# Variants of an antibody Fv against the thioesterase PaaI

## The starting design

The starting design is an antibody Fv modelled against the acyl-coenzyme A thioesterase PaaI from Actinomycetes, where its loops rest on a surface made mostly of β-strands.

Target sequence: MTEMLAADRSRGRLGIHGTDVGQGKASAYLTVEPDMVNGIEVVHGGFVFALADYAFACAANSVLPRVATVDAQISFLAPARLGETLVAEAVVSFTGGRRIIVDVTVTTADRTVALFRGTGRTMGGPTR

Starting design: VH: EVQLVQSGAEVKKPGASVKVSCKASGYTFTFSFMHWVRQAPGQGLEWIGGILVGAGSTIYRRKFQGRVTMTADTSTSTVYMELSSLRSEDTAVYYCARDYFFSIDYWGQGTLVTVSS VL: DVQVTQSPSSLSASVGDRVTITCRSSQSVDPFLPGLKLSWYLHKPGKAPQLLIYEASNRASGVPDRFSGSGSGTDFTLTISSLQPEDFATYYCMQKNRRLLTFGQGTKVEIK

Co-folded model of the target and the binder:
Amino acid sequence: MTEMLAADRSRGRLGIHGTDVGQGKASAYLTVEPDMVNGIEVVHGGFVFALADYAFACAANSVLPRVATVDAQISFLAPARLGETLVAEAVVSFTGGRRIIVDVTVTTADRTVALFRGTGRTMGGPTR
Amino acid sequence: EVQLVQSGAEVKKPGASVKVSCKASGYTFTFSFMHWVRQAPGQGLEWIGGILVGAGSTIYRRKFQGRVTMTADTSTSTVYMELSSLRSEDTAVYYCARDYFFSIDYWGQGTLVTVSS
Amino acid sequence: DVQVTQSPSSLSASVGDRVTITCRSSQSVDPFLPGLKLSWYLHKPGKAPQLLIYEASNRASGVPDRFSGSGSGTDFTLTISSLQPEDFATYYCMQKNRRLLTFGQGTKVEIK
């Protein structure tokens, strides 16, 4: 895990846990808690996005130093509900110069919940 | 280096339960996923299920639903698989195996469980 | 459910032979990440299975160059270019679907 991602304190507040990182790949998970759902116990899309974005960042930073997000999009394909565990799997699909594109699939045990694509830009290696 | 060290061979009677342990080292155990796979004599590899450590979420193959329980102890970096209501066809070598992205990269040495009447 | 079928179920070969084993899954399980979730394992009696090929075509660390994997979608092949005495074993392909694992039934490679 890169130093930038190790310093990211926001993932704990969102309930996001990284599992694997290496060579342009990353995985992470989130278990849907009661404070993450709407009135019909479906997870708020913001948590799904945050999970995918975290996996994107881990995968991107395993290839290029200090990658910042330029843009991202998500397509929500199925709901996830209270008590379910969401797994994000990220794979770098393109690198060129300072640019990187990462595809992330978010799933449960039995279905695909979302597809995510993020574009990042490296801010370069360690400064100073 | 990654190592998965399993508990020793077991002999059980039909109807009993067995609990096999798998101690992991050499990687970040917390928030990892561990599979259990078995091979009965003369048979191929059969996936039983797995556990997402930390979250405690489990997925079991339908065949084993109701008979298998998987747990993890992060303080000892150990996963457990308990199989109940044993039958002679449960005689097999049981492996723990580390999930790593899209494949299984490390396996325990195997634990022979023999169920004899 | 993904079904995975290996062919052949067994074969006899001599040292030096080229061996080809095929693996077919009933569906491509990840259109976003095609072919990345297929792997090949070698298994000898009394030993743990050994990862040979991951992501359809990448050799695992320490695996000799004579092993190669190819394929995409639903059809995959493991090739041993020149069989060695230590290669007599049972070979399994495995398709991962999320956290679910499906093994082929195995291909036993025996000495002729």

Residues are numbered sequentially along each chain, not by an antibody scheme. Heavy-chain Phe31, Leu52 and Ala55 gather around target Tyr29, while heavy-chain Phe101 and Phe102 lie against target Lys25 and its neighbours. Light-chain Phe32 and Leu33 cover a patch that includes target Val91, Val104 and Leu115. Light-chain Lys37 and Glu55 form salt bridges with target Glu89 and Lys25, respectively.

All structures here are predicted, and every effect rests on a computed interface score rather than a measurement. Each trial makes a change to the template, meaning the best design so far, and is compared with it.

## Trial 1: heavy-chain A55W

Heavy-chain Ala55 in CDR-H2 rests against target Tyr29, and this change replaces its methyl group with an indole. Predicted affinity falls sharply. The variant has no reliable placement on the target, so its contacts cannot be read. Tryptophan is probably too large for the space beside the tyrosine ring.

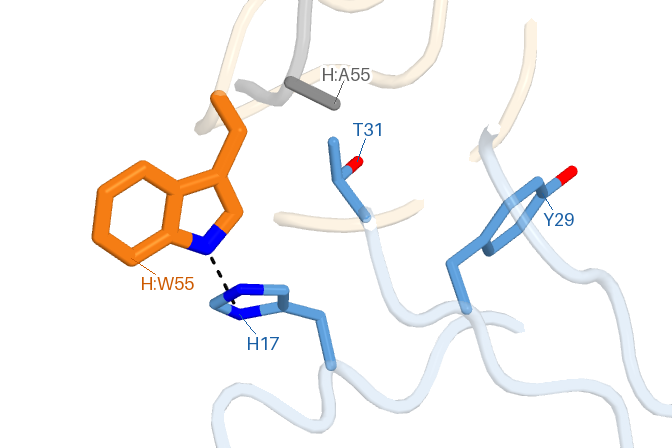
Heavy-chain A55W, with the old side chain in gray, the new one in orange, and target His17, Tyr29 and Thr31 in blue. Each close-up shows one of several predicted models, with close polar atoms joined by dashes; the text follows the consensus of the predictions, so the two can differ.

## Trial 2: heavy-chain F31S

Heavy-chain Phe31 in CDR-H1, which lies against target His17 and Tyr29, becomes serine. The variant is superior by the score and becomes the template.

Ser31 contacts target Thr19 and hydrogen-bonds to its backbone. Elsewhere, the backbone of heavy-chain Gly54 gains a hydrogen bond to target Tyr29, light-chain Lys96 forms a salt bridge with target Glu89, and light-chain Arg99 meets target Val87. Gains in both chains suggest that exchanging the ring for a small polar group lets the whole Fv settle more closely.

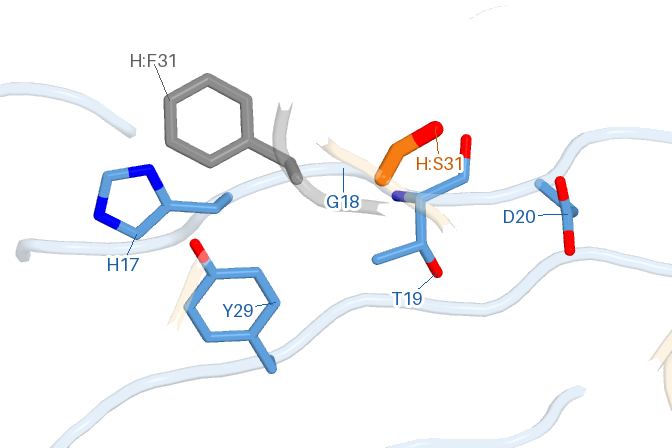
Heavy-chain F31S with target His17, Gly18, Thr19, Asp20 and Tyr29.

## Trial 3: heavy-chain F101D

Aspartate replaces heavy-chain Phe101, a CDR-H3 residue that covers target Asp20, Val21, Gly22, Lys25 and Ala26. The result is far inferior by the score, and the model cannot dock it with confidence. The change removes a broad nonpolar surface and would put a negative charge near target Asp20, and either could be responsible.

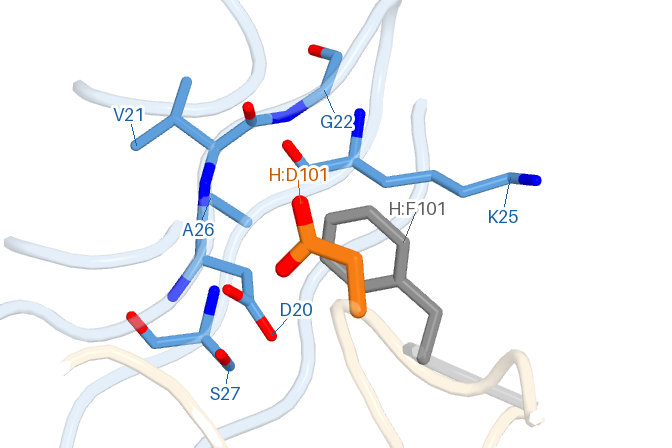
Heavy-chain F101D laid onto the earlier design's pose, with target Asp20, Val21, Gly22, Lys25 and Ala26.

## Trial 4: heavy-chain G54W

Heavy-chain Gly54 in CDR-H2 hydrogen-bonds through its backbone to target Tyr29. With tryptophan in its place, predicted affinity falls steeply and the binding geometry becomes uncertain. Glycine allows close approach and unusual backbone angles, so a bulky residue may either collide with the target or distort the loop.

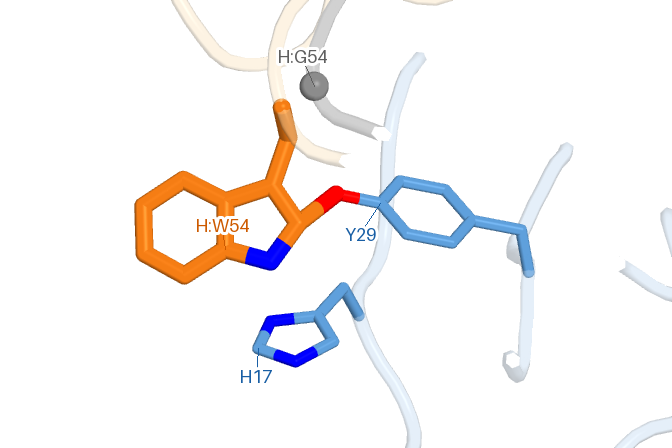
Heavy-chain G54W beside target His17 and Tyr29.

## Trial 5: heavy-chain F101Y

This change adds a hydroxyl to heavy-chain Phe101, whose ring spans target Asp20 to Gly22 along with Lys25 and Ala26. By the score, the variant is far inferior.

Tyr101 hydrogen-bonds to the backbone of target Asp20, Val21 and Gly22, but loses the packing against the latter two. Heavy-chain Gly54 and Ala55 lose their backbone hydrogen bonds to target Tyr29, and heavy-chain Tyr100 comes away from target Asp20. Accommodating the hydroxyl appears to shift the heavy chain, at a cost the new hydrogen bonds do not repay.

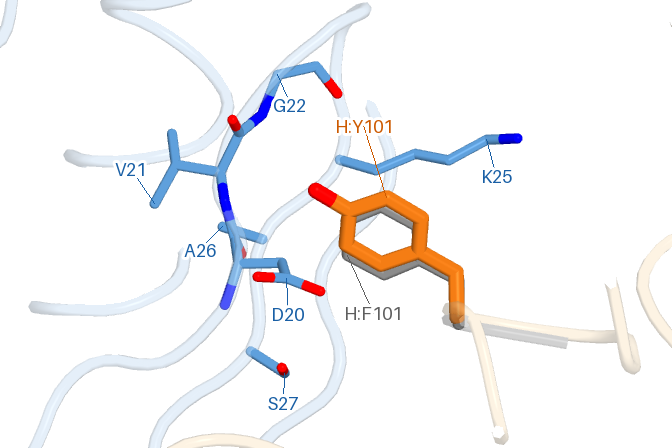
Heavy-chain F101Y among target Asp20, Val21, Gly22, Lys25 and Ala26.

## Trial 6: light-chain R99F

Light-chain Arg99 in CDR-L3 hydrogen-bonds to the backbone of target Thr85 and lies along target Val87, Thr108 and Ala109. Changing it to phenylalanine brings a large fall in predicted affinity, and no dependable pose emerges. The ring offers nonpolar surface but no hydrogen-bond donor, which this site may require.

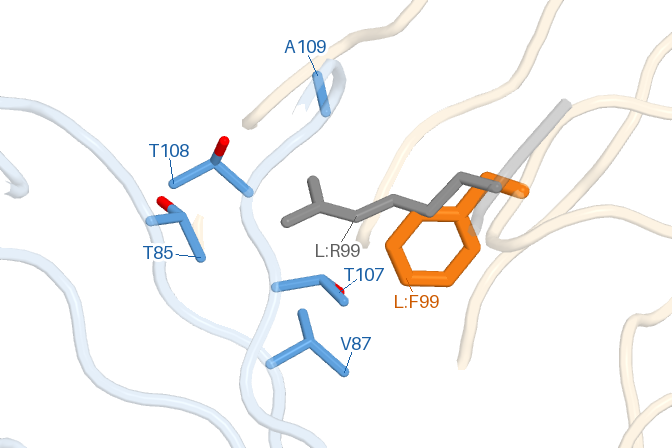
Light-chain R99F with target Thr85, Val87, Thr108 and Ala109.

## Trial 7: light-chain R98N

The neighbouring light-chain Arg98, in contact with target Thr107, Asp110 and Arg111, becomes asparagine. Predicted affinity is essentially unchanged, and the template keeps arginine. Asn98 retains only the contact with Thr107, which suggests that reaching the other residues adds little.

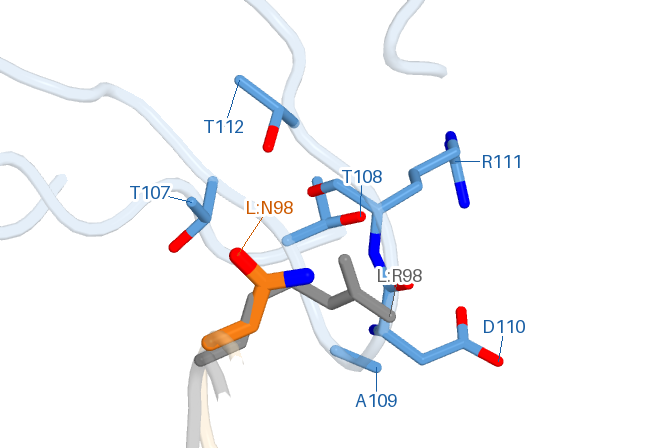
Light-chain R98N beside target Thr107, Asp110 and Arg111.

## Trial 8: light-chain R98Q

Glutamine now replaces light-chain Arg98 against target Thr107, Asp110 and Arg111. This variant is inferior by the score. Like asparagine, Gln98 touches only Thr107, but here light-chain Arg99 also loses contact with target Val87. That disturbance may account for the decline, although the contacts do not show why such similar amides differ.

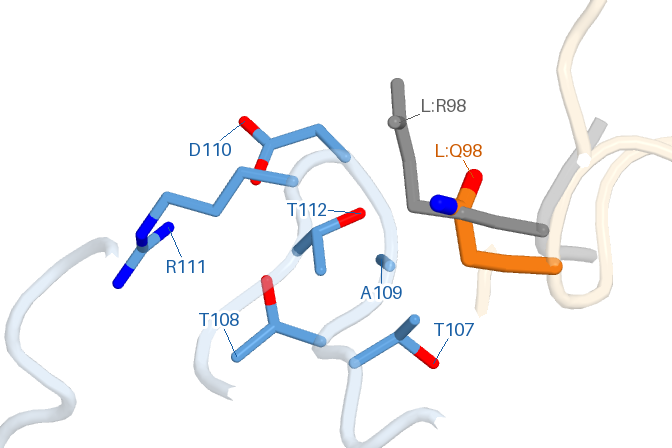
Light-chain R98Q with the target segment from Thr107 to Thr112.

## Trial 9: heavy-chain F102H

Heavy-chain Phe102 in CDR-H3 sits against target Lys25, Glu89 and Val91, and is changed to histidine. Predicted affinity falls a long way, leaving the position of the Fv unresolved. A smaller, more polar ring is probably a poor match for the valine and the aliphatic stems of the charged residues.

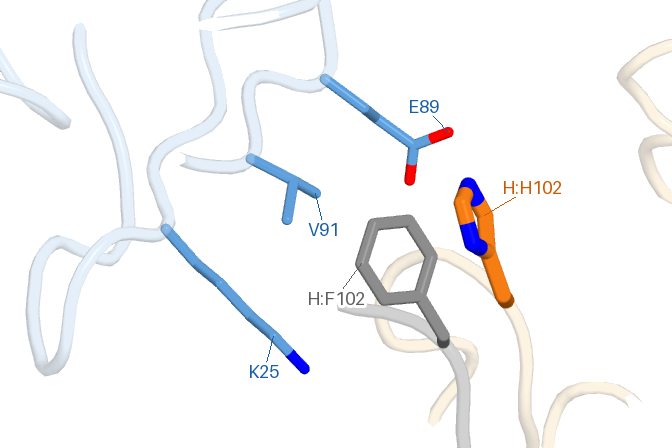
Heavy-chain F102H with target Lys25, Glu89 and Val91.

## Trial 10: light-chain R99D

This change reverses the charge of light-chain Arg99, which bonds to the backbone of target Thr85 and contacts target Val87, Thr108 and Ala109. The aspartate variant is far inferior by the score and yields no trustworthy complex. A short carboxylate presumably supplies neither the reach nor the hydrogen-bond donors of arginine.

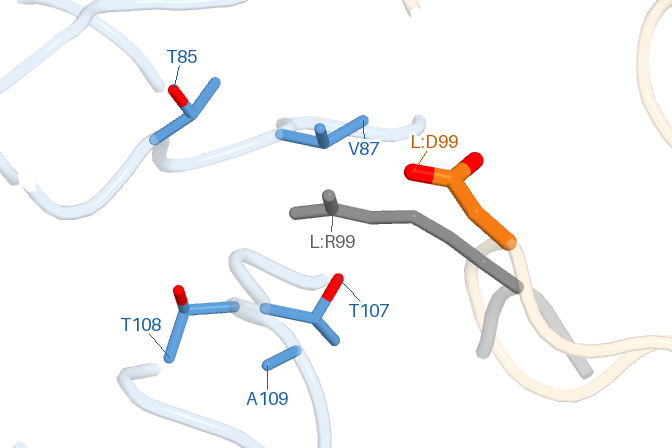
Light-chain R99D near target Thr85, Val87, Thr108 and Ala109.

## Trial 11: light-chain R98G

Glycine removes the side chain with which light-chain Arg98 meets target Thr107, Asp110 and Arg111. Predicted affinity falls.

Gly98 only grazes Thr107, and heavy-chain Gly54 and Ala55 lose their backbone hydrogen bonds to target Tyr29. Light-chain Arg99 also leaves target Val87, as it does with glutamine but not with asparagine. Position 98 may therefore matter mainly for how it holds its neighbour in place.

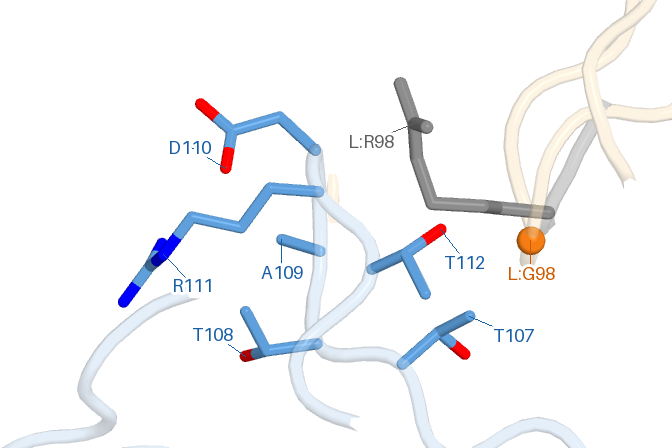
Light-chain R98G with target Thr107, Asp110 and Arg111.

## Trial 12: light-chain L100D

Light-chain Leu100 in CDR-L3, in marginal contact with target Ala109, becomes aspartate. Predicted affinity rises, and the change joins heavy-chain F31S in the template.

Asp100 has no consistent contact with the target, so direct contacts do not explain the gain. In the new template, however, light-chain Arg99 also hydrogen-bonds to the backbone of target Thr107 and Thr108. The aspartate may help to orient that arginine or its loop.

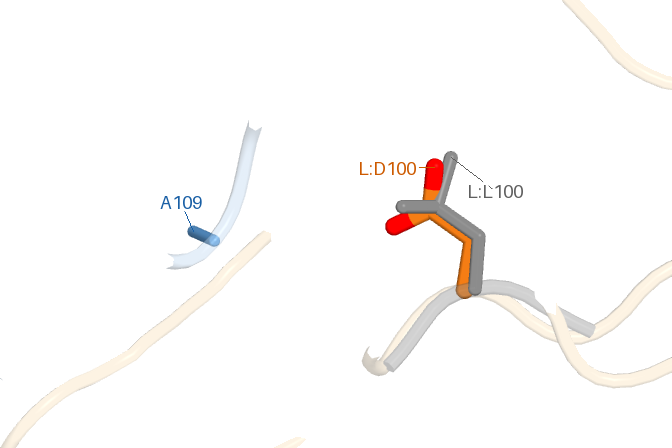
Light-chain L100D with target Ala109.

## Trial 13: light-chain R99S

Serine replaces light-chain Arg99, which now bonds to the target backbone at Thr85, Thr107 and Thr108 while resting on Val87, Thr108 and Ala109. The score places this variant far below the template, and its pose is uncertain. Serine can donate a hydrogen bond, but it is probably too short to bridge these stretches of backbone.

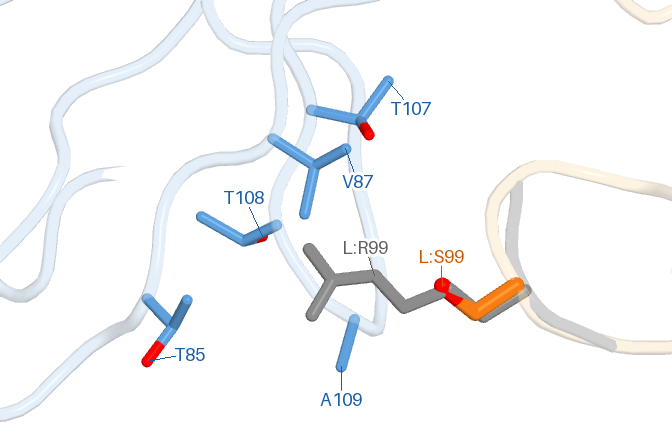
Light-chain R99S with target Thr85, Val87, Thr107, Thr108 and Ala109.

## Trial 14: light-chain R99N

Light-chain Arg99, with the same backbone bonds to target Thr85, Thr107 and Thr108, is changed to asparagine. The fall in predicted affinity is large.

Asn99 merely brushes target Thr108 and Ala109. Heavy-chain Ser31 gains a hydrogen bond to the backbone of target Gly18, and heavy-chain Ser57 gains one to target Thr85. These apparently cannot make up for the lost arginine contacts.

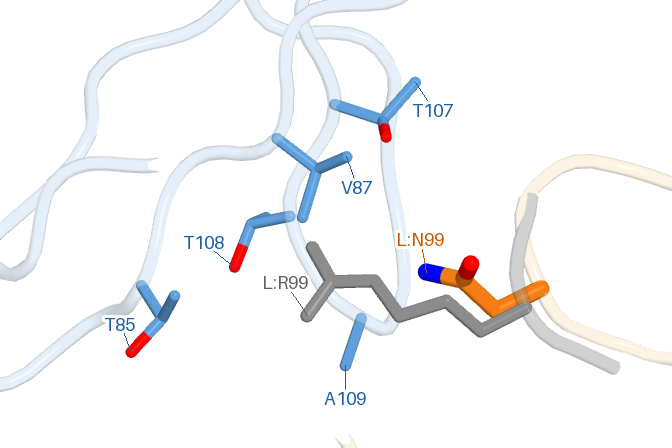
Light-chain R99N beside target Thr85, Val87, Thr107, Thr108 and Ala109.

## Trial 15: heavy-chain D99L

Heavy-chain Asp99 in CDR-H3 lies at the edge of contact with target Asp20 and is changed to leucine. The variant is superior by the score, so the template now carries heavy-chain F31S+D99L and light-chain L100D.

Leu99 makes equally little contact with Asp20. Light-chain Glu55 gains packing against target Lys25, while heavy-chain Ile59 loses contact with target Ala109. The likely benefit is relief of repulsion between two nearby carboxylates, which would not require the leucine to touch the target closely.

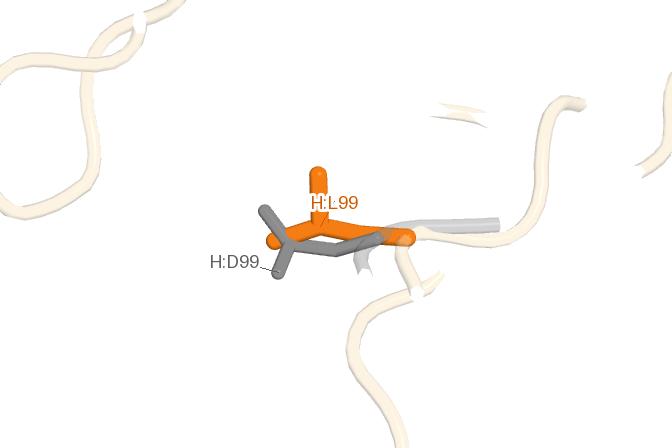
Heavy-chain D99L, with no target residue near enough to be drawn.

## Trial 16: light-chain R99K

In this template, light-chain Arg99 hydrogen-bonds to the backbone of target Thr85 and Thr107 and contacts target Val87, Thr108 and Ala109. The change to lysine preserves its positive charge. Predicted affinity falls sharply.

Lys99 keeps the packing but lacks the backbone hydrogen bonds, and light-chain Pro31 loses contact with target Leu115. Charge and length thus seem insufficient. The site appears to need the flat guanidinium group, which can donate hydrogen bonds in several directions at once.

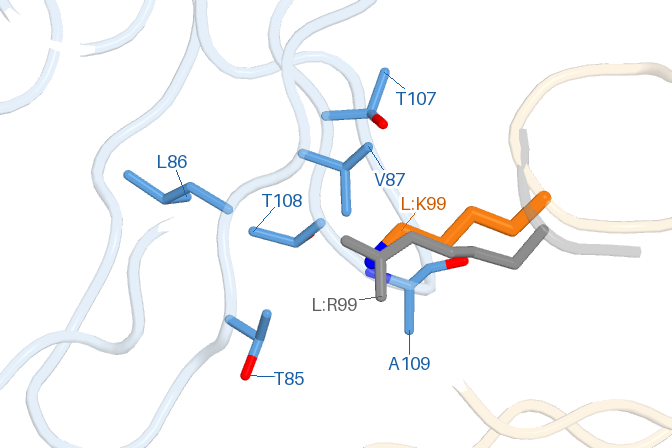
Light-chain R99K with target Thr85 to Val87 and Thr107 to Ala109.

## Trial 17: heavy-chain Y100Q

Heavy-chain Tyr100 in CDR-H3 leans on target Asp20 and is replaced by glutamine. The variant is about level with the template by the score, and the change is not carried forward. Gln100 scarcely reaches Asp20, suggesting that the ring's contact contributes little.

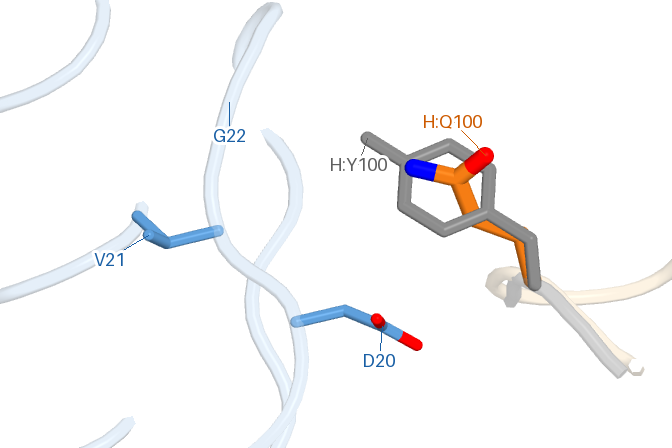
Heavy-chain Y100Q with target Asp20, Val21 and Gly22.

## Heavy-chain F31S+D99L with light-chain L100D

The best design of the series combines heavy-chain F31S+D99L with light-chain L100D. It is far superior to the starting design by the score, and its interface is predicted with confidence.

Final design: VH: EVQLVQSGAEVKKPGASVKVSCKASGYTFTSSFMHWVRQAPGQGLEWIGGILVGAGSTIYRRKFQGRVTMTADTSTSTVYMELSSLRSEDTAVYYCARLYFFSIDYWGQGTLVTVSS VL: DVQVTQSPSSLSASVGDRVTITCRSSQSVDPFLPGLKLSWYLHKPGKAPQLLIYEASNRASGVPDRFSGSGSGTDFTLTISSLQPEDFATYYCMQKNRRDLTFGQGTKVEIK

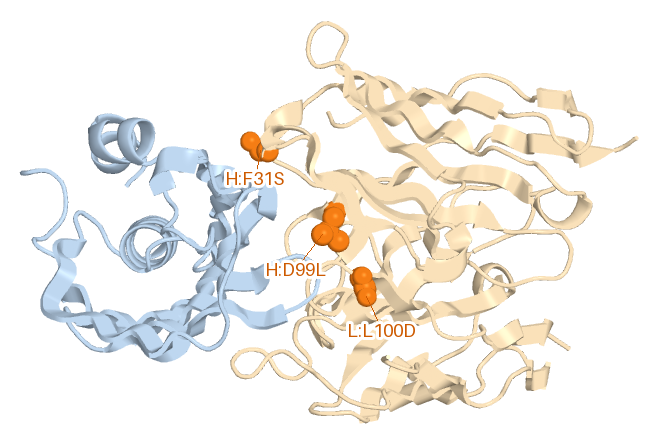
The whole final complex, with the target in pale blue, the binder in pale orange, and side chains that differ from the start as orange spheres.

## What this target wants from a binder

The predictions favor an interface carried by heavy-chain Phe101 and Phe102 together with light-chain Arg99. The phenylalanines lay nonpolar rings on the strands around target Lys25, and each more polar replacement tried is costly. Arginine links the backbone of target Thr85 and Thr107, and none of the substitutes tried, even lysine, comes close. The model also retains light-chain Phe32, Leu33 and Leu36 over the target's Val91 and Leu115 patch, and salt bridges from light-chain Lys37 and Lys96 to target Glu89 and from light-chain Glu55 to target Lys25, although no trial tests these.

Around this core, predicted affinity is higher with a small polar serine at heavy-chain 31, uncharged leucine at heavy-chain 99 and aspartate at light-chain 100. Heavy-chain 100 accepts tyrosine or glutamine. Light-chain 98 accepts arginine or asparagine, but does less well with glutamine or glycine.

The predictions argue against bulky residues at heavy-chain 54 and 55 beside target Tyr29, against acidic residues near target Asp20, and against new hydrogen bonds that come at the expense of the surrounding fit.